Client: My target is a fasciclin domain-containing protein from Dyadobacter, and the site of interest is a surface formed mainly by helices and loops.

Target sequence: MKKYNFTGRGKALFLFSVLFAAGLASCEENSKDLVKPKTVTDILAENEQFSILNDIVKGTDASDAFRTENFTFFAPNNAAFQAANLTASQVLAWKKDSVMSFLRYHVLAQRHTTSELKTQDYKMLNNQIINLAKGSDSTIVINKNATVIVKNVNTDNGIIQVINRILTKK

Starting minibinder, 63 residues: GLEEIIELTEAYIEMMKPLMKEARELEGKDPEKEFNVMYQMEIYHFMFEYDYNELLKEYKAEQ

The two are predicted to dock like this:
């Protein structure tokens, strides 16, 4: 084979998890007294794997939408956008309110670690519903197609759960 | 109004046509690419549905 362009799910998950975890581990260890508090939008801006999502958030002036405290952001990484063949420019071509609702579909109003998340439906910040399912191996799948691949990235105003697919309606 | 709803719907249909063609060509031949095209269509549908419903509310309020 083998092409490094993945026919398997495990290799893509490993690559993104390693890159993201290494960056956050460095920030977390250095963040005690000498580093400014970091919001969700700061984490998106600092990590290259979120460059597409960051461009969308900046292009819609959605930073204000993420100023609430104690929320959970199911954040698609660049691979998730690439899997949908979507660029930031394609998303930003839609009306601002549509893009804002799209972003808010990825946000729970309460902070949830993966241990706190339950197999159930959740009402998202745009008032639409996701279905969250936890497998016996603690794998978290949303709407039967998006998997949490990096868990419990803490920020000063919420928690990020990195997902491998952009959420669409269940 | 009504004209805005028509224009939005026409734009949505034009964006979906090439994706539907690609999905038909991929059917059963490349499951990963077929899934990705369907997935792009789902994202466009999500954005369209929001805009359509907002315009529909405005239209009903004007009646």
């Amino acid at each position: 084979m083998k092409k490094y362009n993945f026919t398997g799910r495990g290799k893509a998950l490993f690559l993104f998890s390693v890159l993201f975890a290494a960056g956050l581990a460095s920030c977390e260890e250095n963040s005690k007294d000498l580093v400014k508090p970091k919001t969700v939008t700061d984490i998106l801006a600092e990590n290259e794997q979120f460059s597409i999502l960051n461009d969308i958030v900046k292009g819609t002036d959605a930073s204000d939408a993420f100023r609430t405290e104690n929320f959970t952001f199911f954040a698609p990484n660049n691979a998730a956008f690439q899997a949908a063949n979507l660029t930031a420019s394609q998303v930003l071509a839609w009306k601002k309110d549509s893009v804002m609702s799209f972003l808010r579909y990825h946000v729970l109003a309460q902070r949830h670690t993966t241990s706190e998340l339950k197999t159930q439906d959740y009402k998202m910040l745009n008032n639409q519903i996701i279905n969250l399912a936890k497998g016996s191996d603690s794998t978290i799948v949303i709407n039967k197609n998006a998997t949490v691949i990096v868990k419990n990235v803490n920020t000063d105003n919420g928690i990020i759960q990195v997902i491998n697919r952009i959420l669409t309606k269940k | 109004g009504l004209e805005e709803i028509i224009e939005l719907t026409e734009a949505y249909i034009e964006m979906m046509k090439p994706l539907m063609k690609e999905a038909r060509e991929l059917e059963g031949k490349d499951p990963e690419k077929e899934f990705n095209v369907m997935y792009q269509m789902e994202i466009y549908h999500f954005m369209f549905e929001y805009d359509y419903n907002e315009l529909l509310k405005e239209y009903k309020a004007e009646q």

Consultant: Every structure and outcome here is computed, and nothing is measured. We compare each mutant with the working design, the best so far. That begins as your starting sequence, which has no reliably predicted placement on the target.

Client: Will Y39R, in the binder's second helix, let it engage the target more strongly?

Consultant: No, less strongly, by prediction. The edit trades an aromatic ring for a flexible, positively charged side chain, but neither version docks convincingly, so contacts cannot explain the drop.

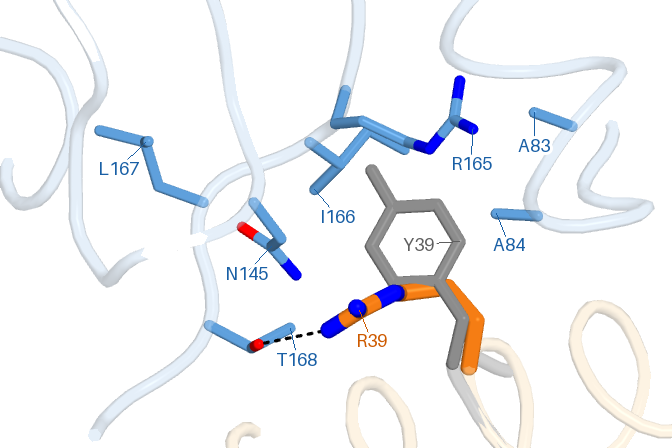
Binder edit Y39R, with the old side chain gray, the new one orange and target residues, including A83, A84 and R165, blue. In every panel, a dashed line is a polar contact in that particular model; the discussion ignores those that don't recur across predictions.

Client: Is binding lower or higher after Y39R together with its neighbour M38L?

Consultant: Lower, the model predicts. With a branched leucine replacing methionine beside the arginine, the placement remains uncertain, and I cannot trace the loss to any interaction.

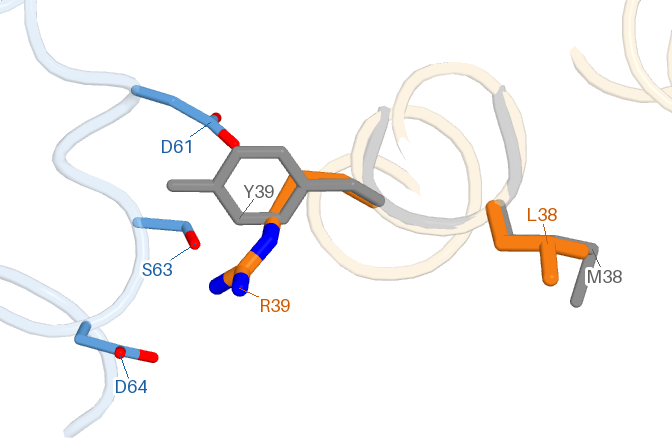
Y39R and M38L near target D61, S63 and D64, with the old binder laid onto the new pose.

Client: Is Y39F harmful or helpful?

Consultant: Harmful, apparently, to predicted binding. Phenylalanine keeps the ring and drops only the hydroxyl, but without a dependable pose I cannot assign that hydroxyl a partner.

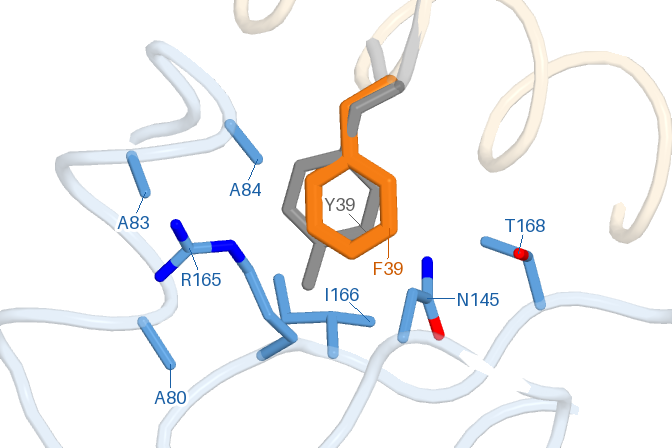
Y39F with target residues including A84, N145, R165 and I166.

Client: Are Y39W and F46Q, both in the second helix, tolerated without loss of affinity?

Consultant: No, predicted affinity is lost. One edit enlarges a ring and the other replaces a ring with a polar amide. The docking stays unresolved, and their effects cannot be separated.

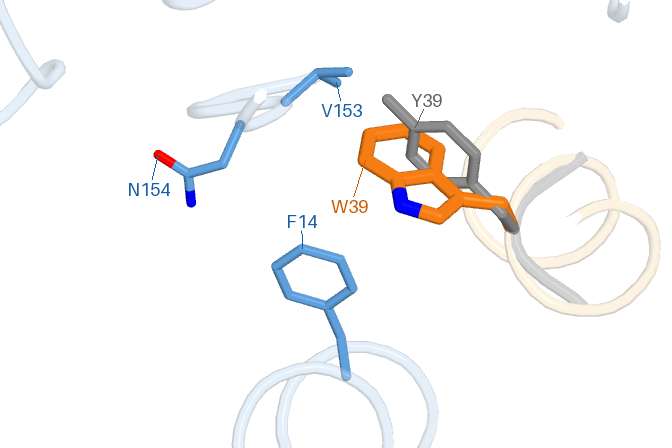
Y39W near target F14, V153 and N154, with the old binder laid onto the new pose.

Client: Would the I43V mutant bind more weakly than the working design, or more strongly?

Consultant: Much more strongly, the prediction says. The binder now takes a definite pose, with V43 in its second helix resting against target L86. Valine is branched and hydrophobic like isoleucine but one carbon smaller, which may let the helix settle closer. I43V enters the working design.

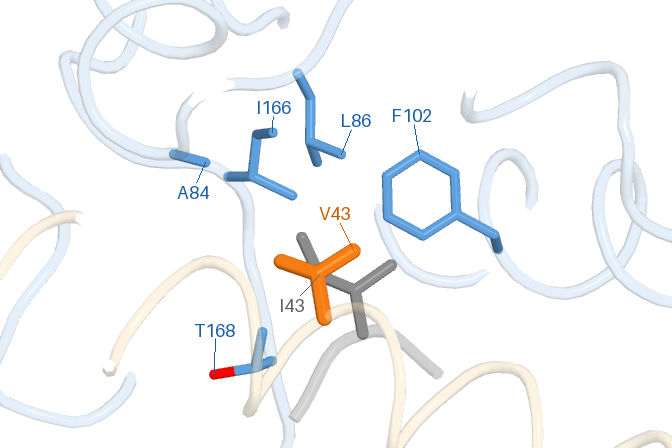
I43V with target residues including L86, F102 and I166.

Client: Will E10K in the first helix, plus E34A in the second, strengthen engagement?

Consultant: Yes, modelled binding is stronger. Neither position touches the target consistently before or after, though binder Y39 gains a hydrogen bond to target N145. Removing two negative charges and adding a positive one might help indirectly, but neither edit can be credited alone. Both are carried forward.

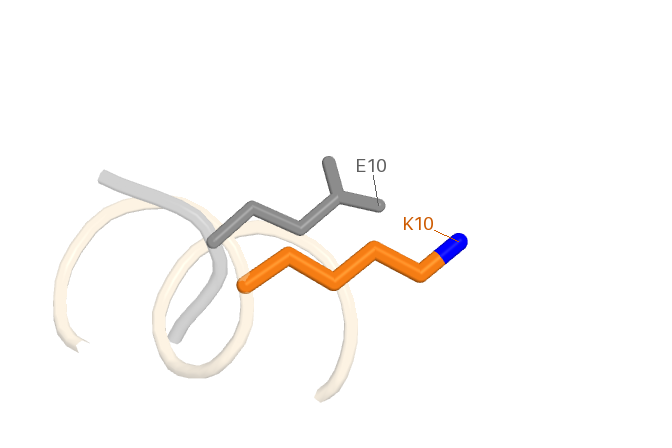
E10K, with no target residue close enough to be drawn.

Client: Is binding lower or higher after M15K and Y44L?

Consultant: Far lower, by prediction. In the working design, M15 of the first helix lies against target W94, while Y44 of the second meets target L86 and W94. The mutant loses its defined pose. A new charge and a missing ring plausibly disrupt this hydrophobic cluster.

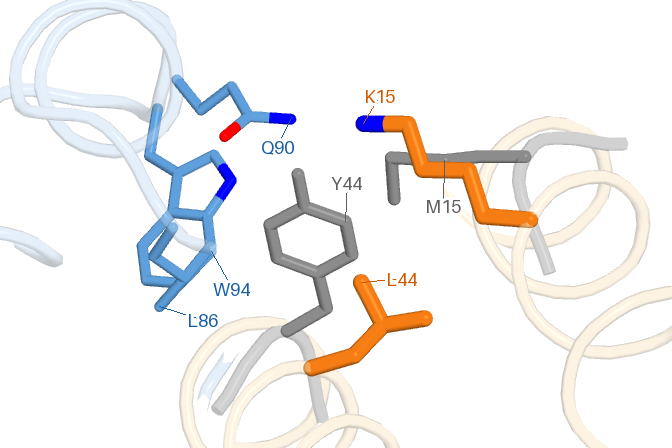
Y44L and M15K with target L86, Q90 and W94.

Client: Is F46Y harmful or helpful?

Consultant: Harmful, according to the model. The ring still contacts target F102, Y105, Q128 and K169, and tyrosine adds hydrogen bonds to target N126 and Q128. However, binder Y39 loses its contacts with target N145 and T168, and binder E42 its hydrogen bond to T168. Accommodating the hydroxyl may cost more than its bonds repay.

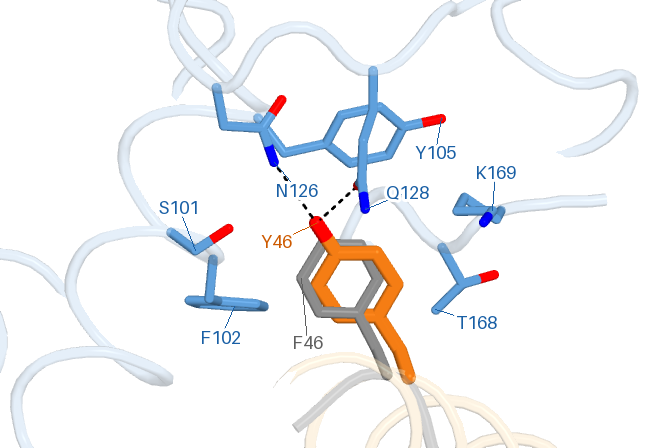
F46Y with target residues including F102, Y105, N126 and Q128.

Client: Is E42D, in the second helix, tolerated without loss of affinity?

Consultant: No, computed affinity falls. Glutamate hydrogen-bonds to target T168; the shorter aspartate still touches it but forms a salt bridge with target K170 instead. Binder V43 gains contact with target I166, while binder Y39 loses target N145 and T168. The charge is unchanged, so reach seems to matter.

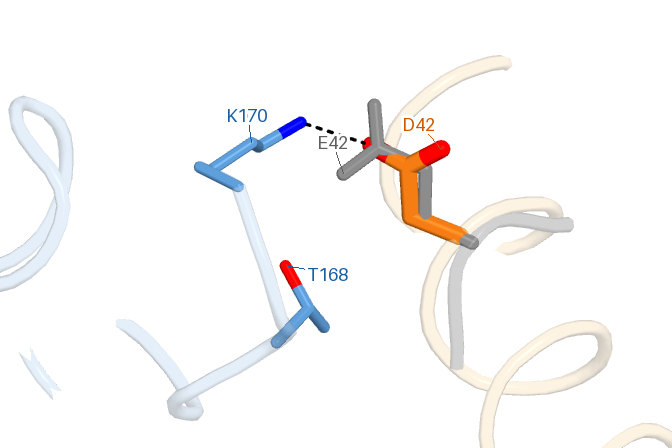
E42D with target T168 and K170.

Client: Would a mutant with V43M and M47E, a helical turn apart, bind more weakly or more strongly?

Consultant: Far more weakly, most likely, as modelled. Binder V43 normally meets target L86, and binder M47 nestles against target W94, S98 and F102, with a backbone hydrogen bond to S98. The mutant has no trustworthy placement. Crowding at 43, burying a charge at 47, or both could be responsible.

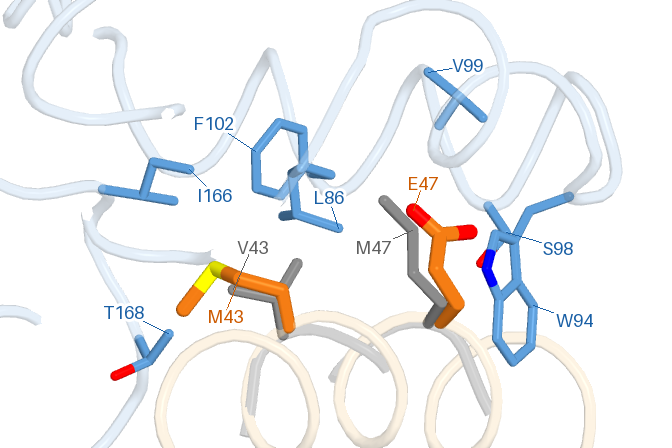
M47E and V43M laid onto the earlier design's pose, with target residues including L86, W94, S98 and F102.

Client: Will Y44Q let the binder engage more strongly?

Consultant: No, much less strongly, by prediction. Tyrosine covers target L86 and W94, whereas glutamine only grazes L86. Binder M15 also loses W94, among other losses, and new contacts with target A83 and A84 apparently fail to compensate. A polar amide seems a poor cover for this greasy patch.

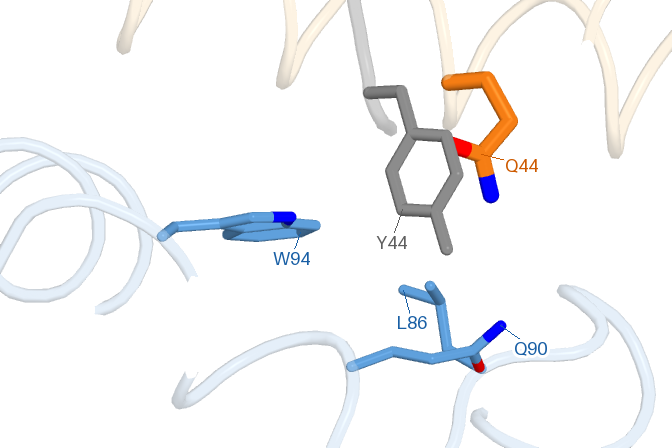
Y44Q with target L86, Q90 and W94.

Client: Is binding lower or higher after E49I, further along the second helix?

Consultant: Much lower, in the model. Glutamate forms a salt bridge with target K169, while isoleucine finds no lasting partner. The hydrogen bond from binder Y39 to target N145 also disappears. Losing the charge pair is the likeliest explanation.

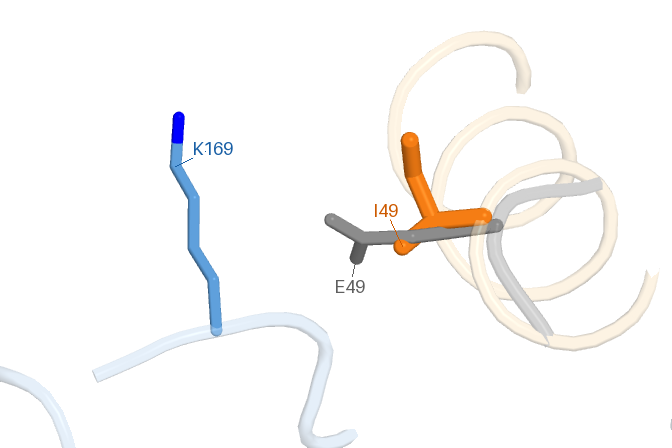
E49I with target K169.

Client: Is F46N harmful or helpful?

Consultant: Very harmful to predicted binding. Asparagine touches target T168 and K169 and hydrogen-bonds to the latter's backbone, but gives up the ring's contacts with target F102, Y105 and Q128. Other contacts shift too, with binder M15 leaving target W94. Since tyrosine costs less here, the ring itself appears important.

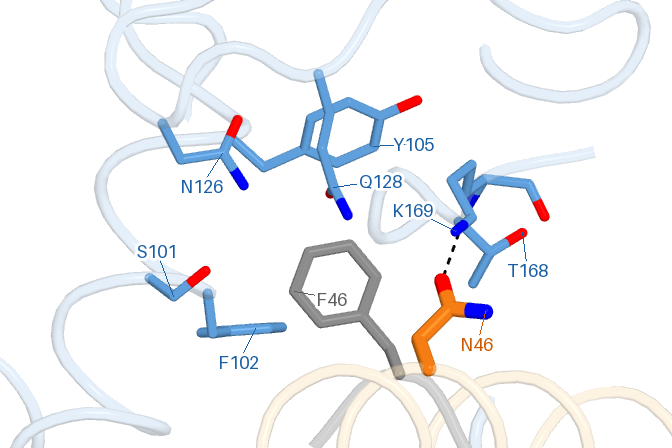
F46N with target residues including F102, Y105, T168 and K169.

Client: Is Y44L alone tolerated without loss of affinity?

Consultant: No, affinity is expected to fall. Leucine retains contact with target L86 and W94, though binder N36 and Q40 gain hydrogen bonds and binder Y39 loses one. It fares better than glutamine, suggesting that hydrophobicity supplies part of what tyrosine offers. The larger loss when M15K accompanies it also implicates that lysine.

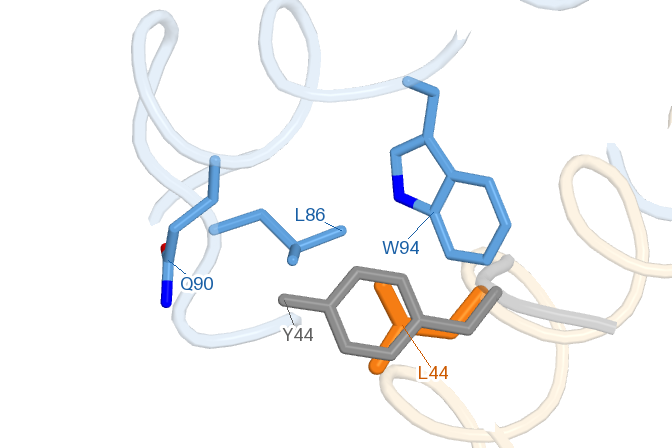
Y44L with target L86, Q90 and W94.

Client: Would the Q40N mutant, changed in the second helix, bind more weakly or more strongly?

Consultant: Far more weakly, the model suggests. Glutamine lies along target N85 and L86. The shorter asparagine touches target A84 and hydrogen-bonds to the backbone of A84 and N85, but leaves L86; binder Y39 also loses its bond to target N145. The added hydrogen bonds seem not to replace the lost packing.

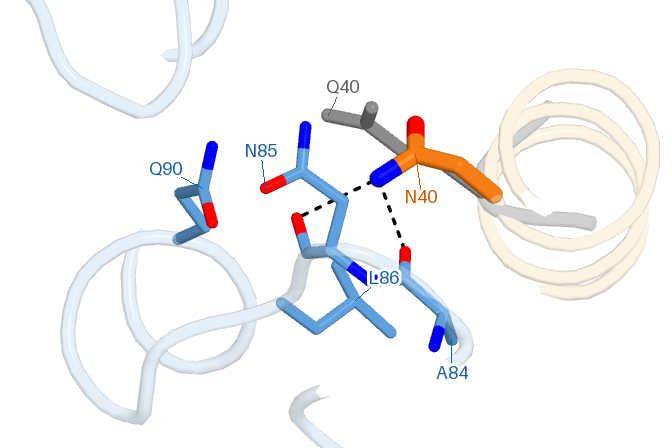
Q40N with target A84, N85, L86 and Q90.

Client: Will N36L, a turn earlier in that helix, strengthen engagement?

Consultant: No, predicted binding is weaker. Both side chains rest against target A83 and nothing else changes, so the contacts leave this result unexplained.

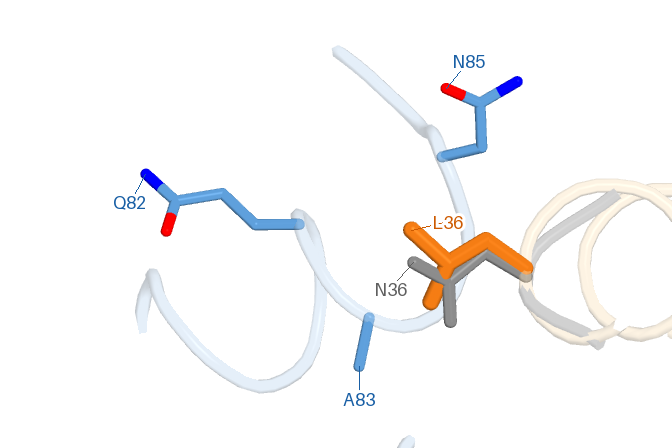
N36L with target Q82, A83 and N85.

Client: Is binding lower or higher after Y39R in the current working design?

Consultant: Higher, by prediction. Tyrosine contacts target A84, R165, I166 and T168, hydrogen-bonding to N145 and the I166 backbone. Arginine keeps A84 and R165, despite the latter's like charge, and bonds to the target's A83 backbone instead. Binder V43 gains target I166, while binder F35 loses target R165. The new bond and repacking may outweigh the repulsion. The same edit hurts the starting design, so its benefit seems to depend on the edits already adopted. Y39R is carried forward.

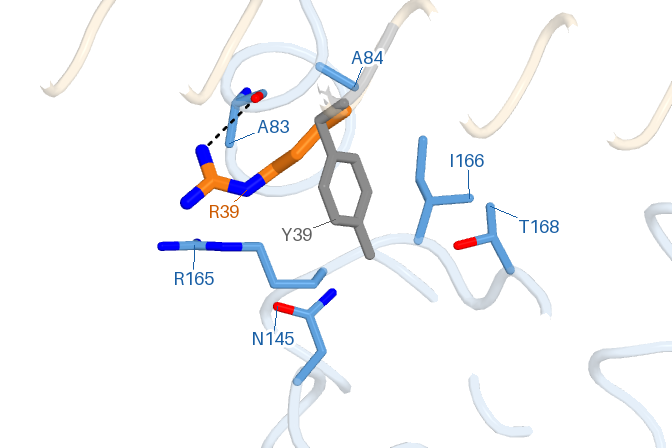
Y39R with target residues including A83, A84, R165 and I166.

Client: Is Y12V, in the first helix, harmful or helpful?

Consultant: Neither, apparently; predicted binding is about the same. Tyrosine only brushes target W94 and valine makes fuller contact, but binder F46 loses target Q128. These small changes may cancel, and the working design keeps Y12.

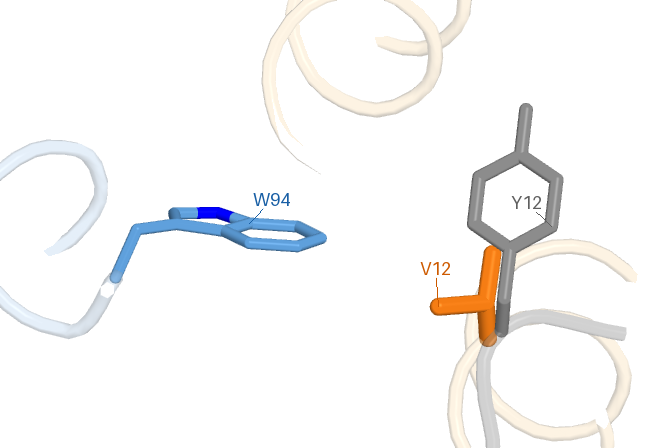
Y12V with target W94.

Client: Which design comes out best overall?

Consultant: The one carrying E10K, E34A, Y39R and I43V. Its predicted binding is far better than the start's, and its interface is modelled with confidence.

Final sequence: GLEEIIELTKAYIEMMKPLMKEARELEGKDPEKAFNVMRQMEVYHFMFEYDYNELLKEYKAEQ

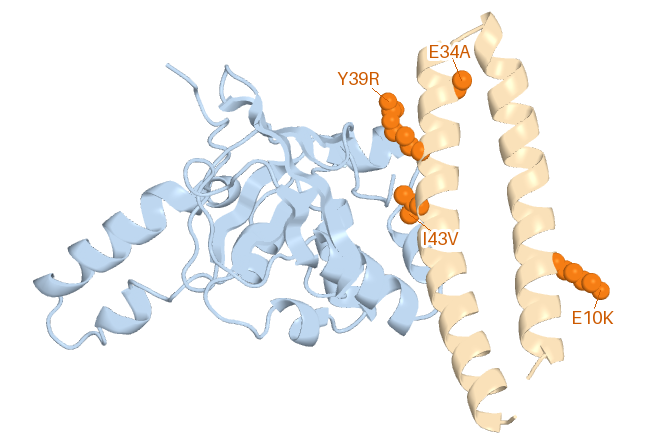
The whole final complex, with the target pale blue, the binder pale orange and the side chains that differ from the start as orange spheres.

Client: So what does this target want from a binder?

Consultant: The predictions favor a helix presenting a hydrophobic face to target L86, W94 and F102. At binder position 43 they prefer compact valine to isoleucine, at 44 tyrosine to leucine or glutamine, and at 46 phenylalanine to tyrosine or asparagine. Binder M47 spans target W94 and F102, while binder M15 and F48 also lean on W94. The methionines are changed only in paired edits and F48 never, so their requirements are less certain. Binder Y50 and D51, also untested, extend the interface around target S98.

Around that core, the predictions favor polar side chains with enough reach: binder Q40 against target L86, binder E42 bonding to target T168, and binder E49 pairing with target K169. Asparagine is preferred to leucine at binder position 36, and arginine to tyrosine at 39 once the other adopted edits are present.

They argue against putting charges or amides into the hydrophobic core, shortening binder Q40 or E42, and removing the charge of binder E49. They also give little reason to chase hydrogen bonds at the expense of packing, since several mutants gain such bonds and are still predicted to bind less well.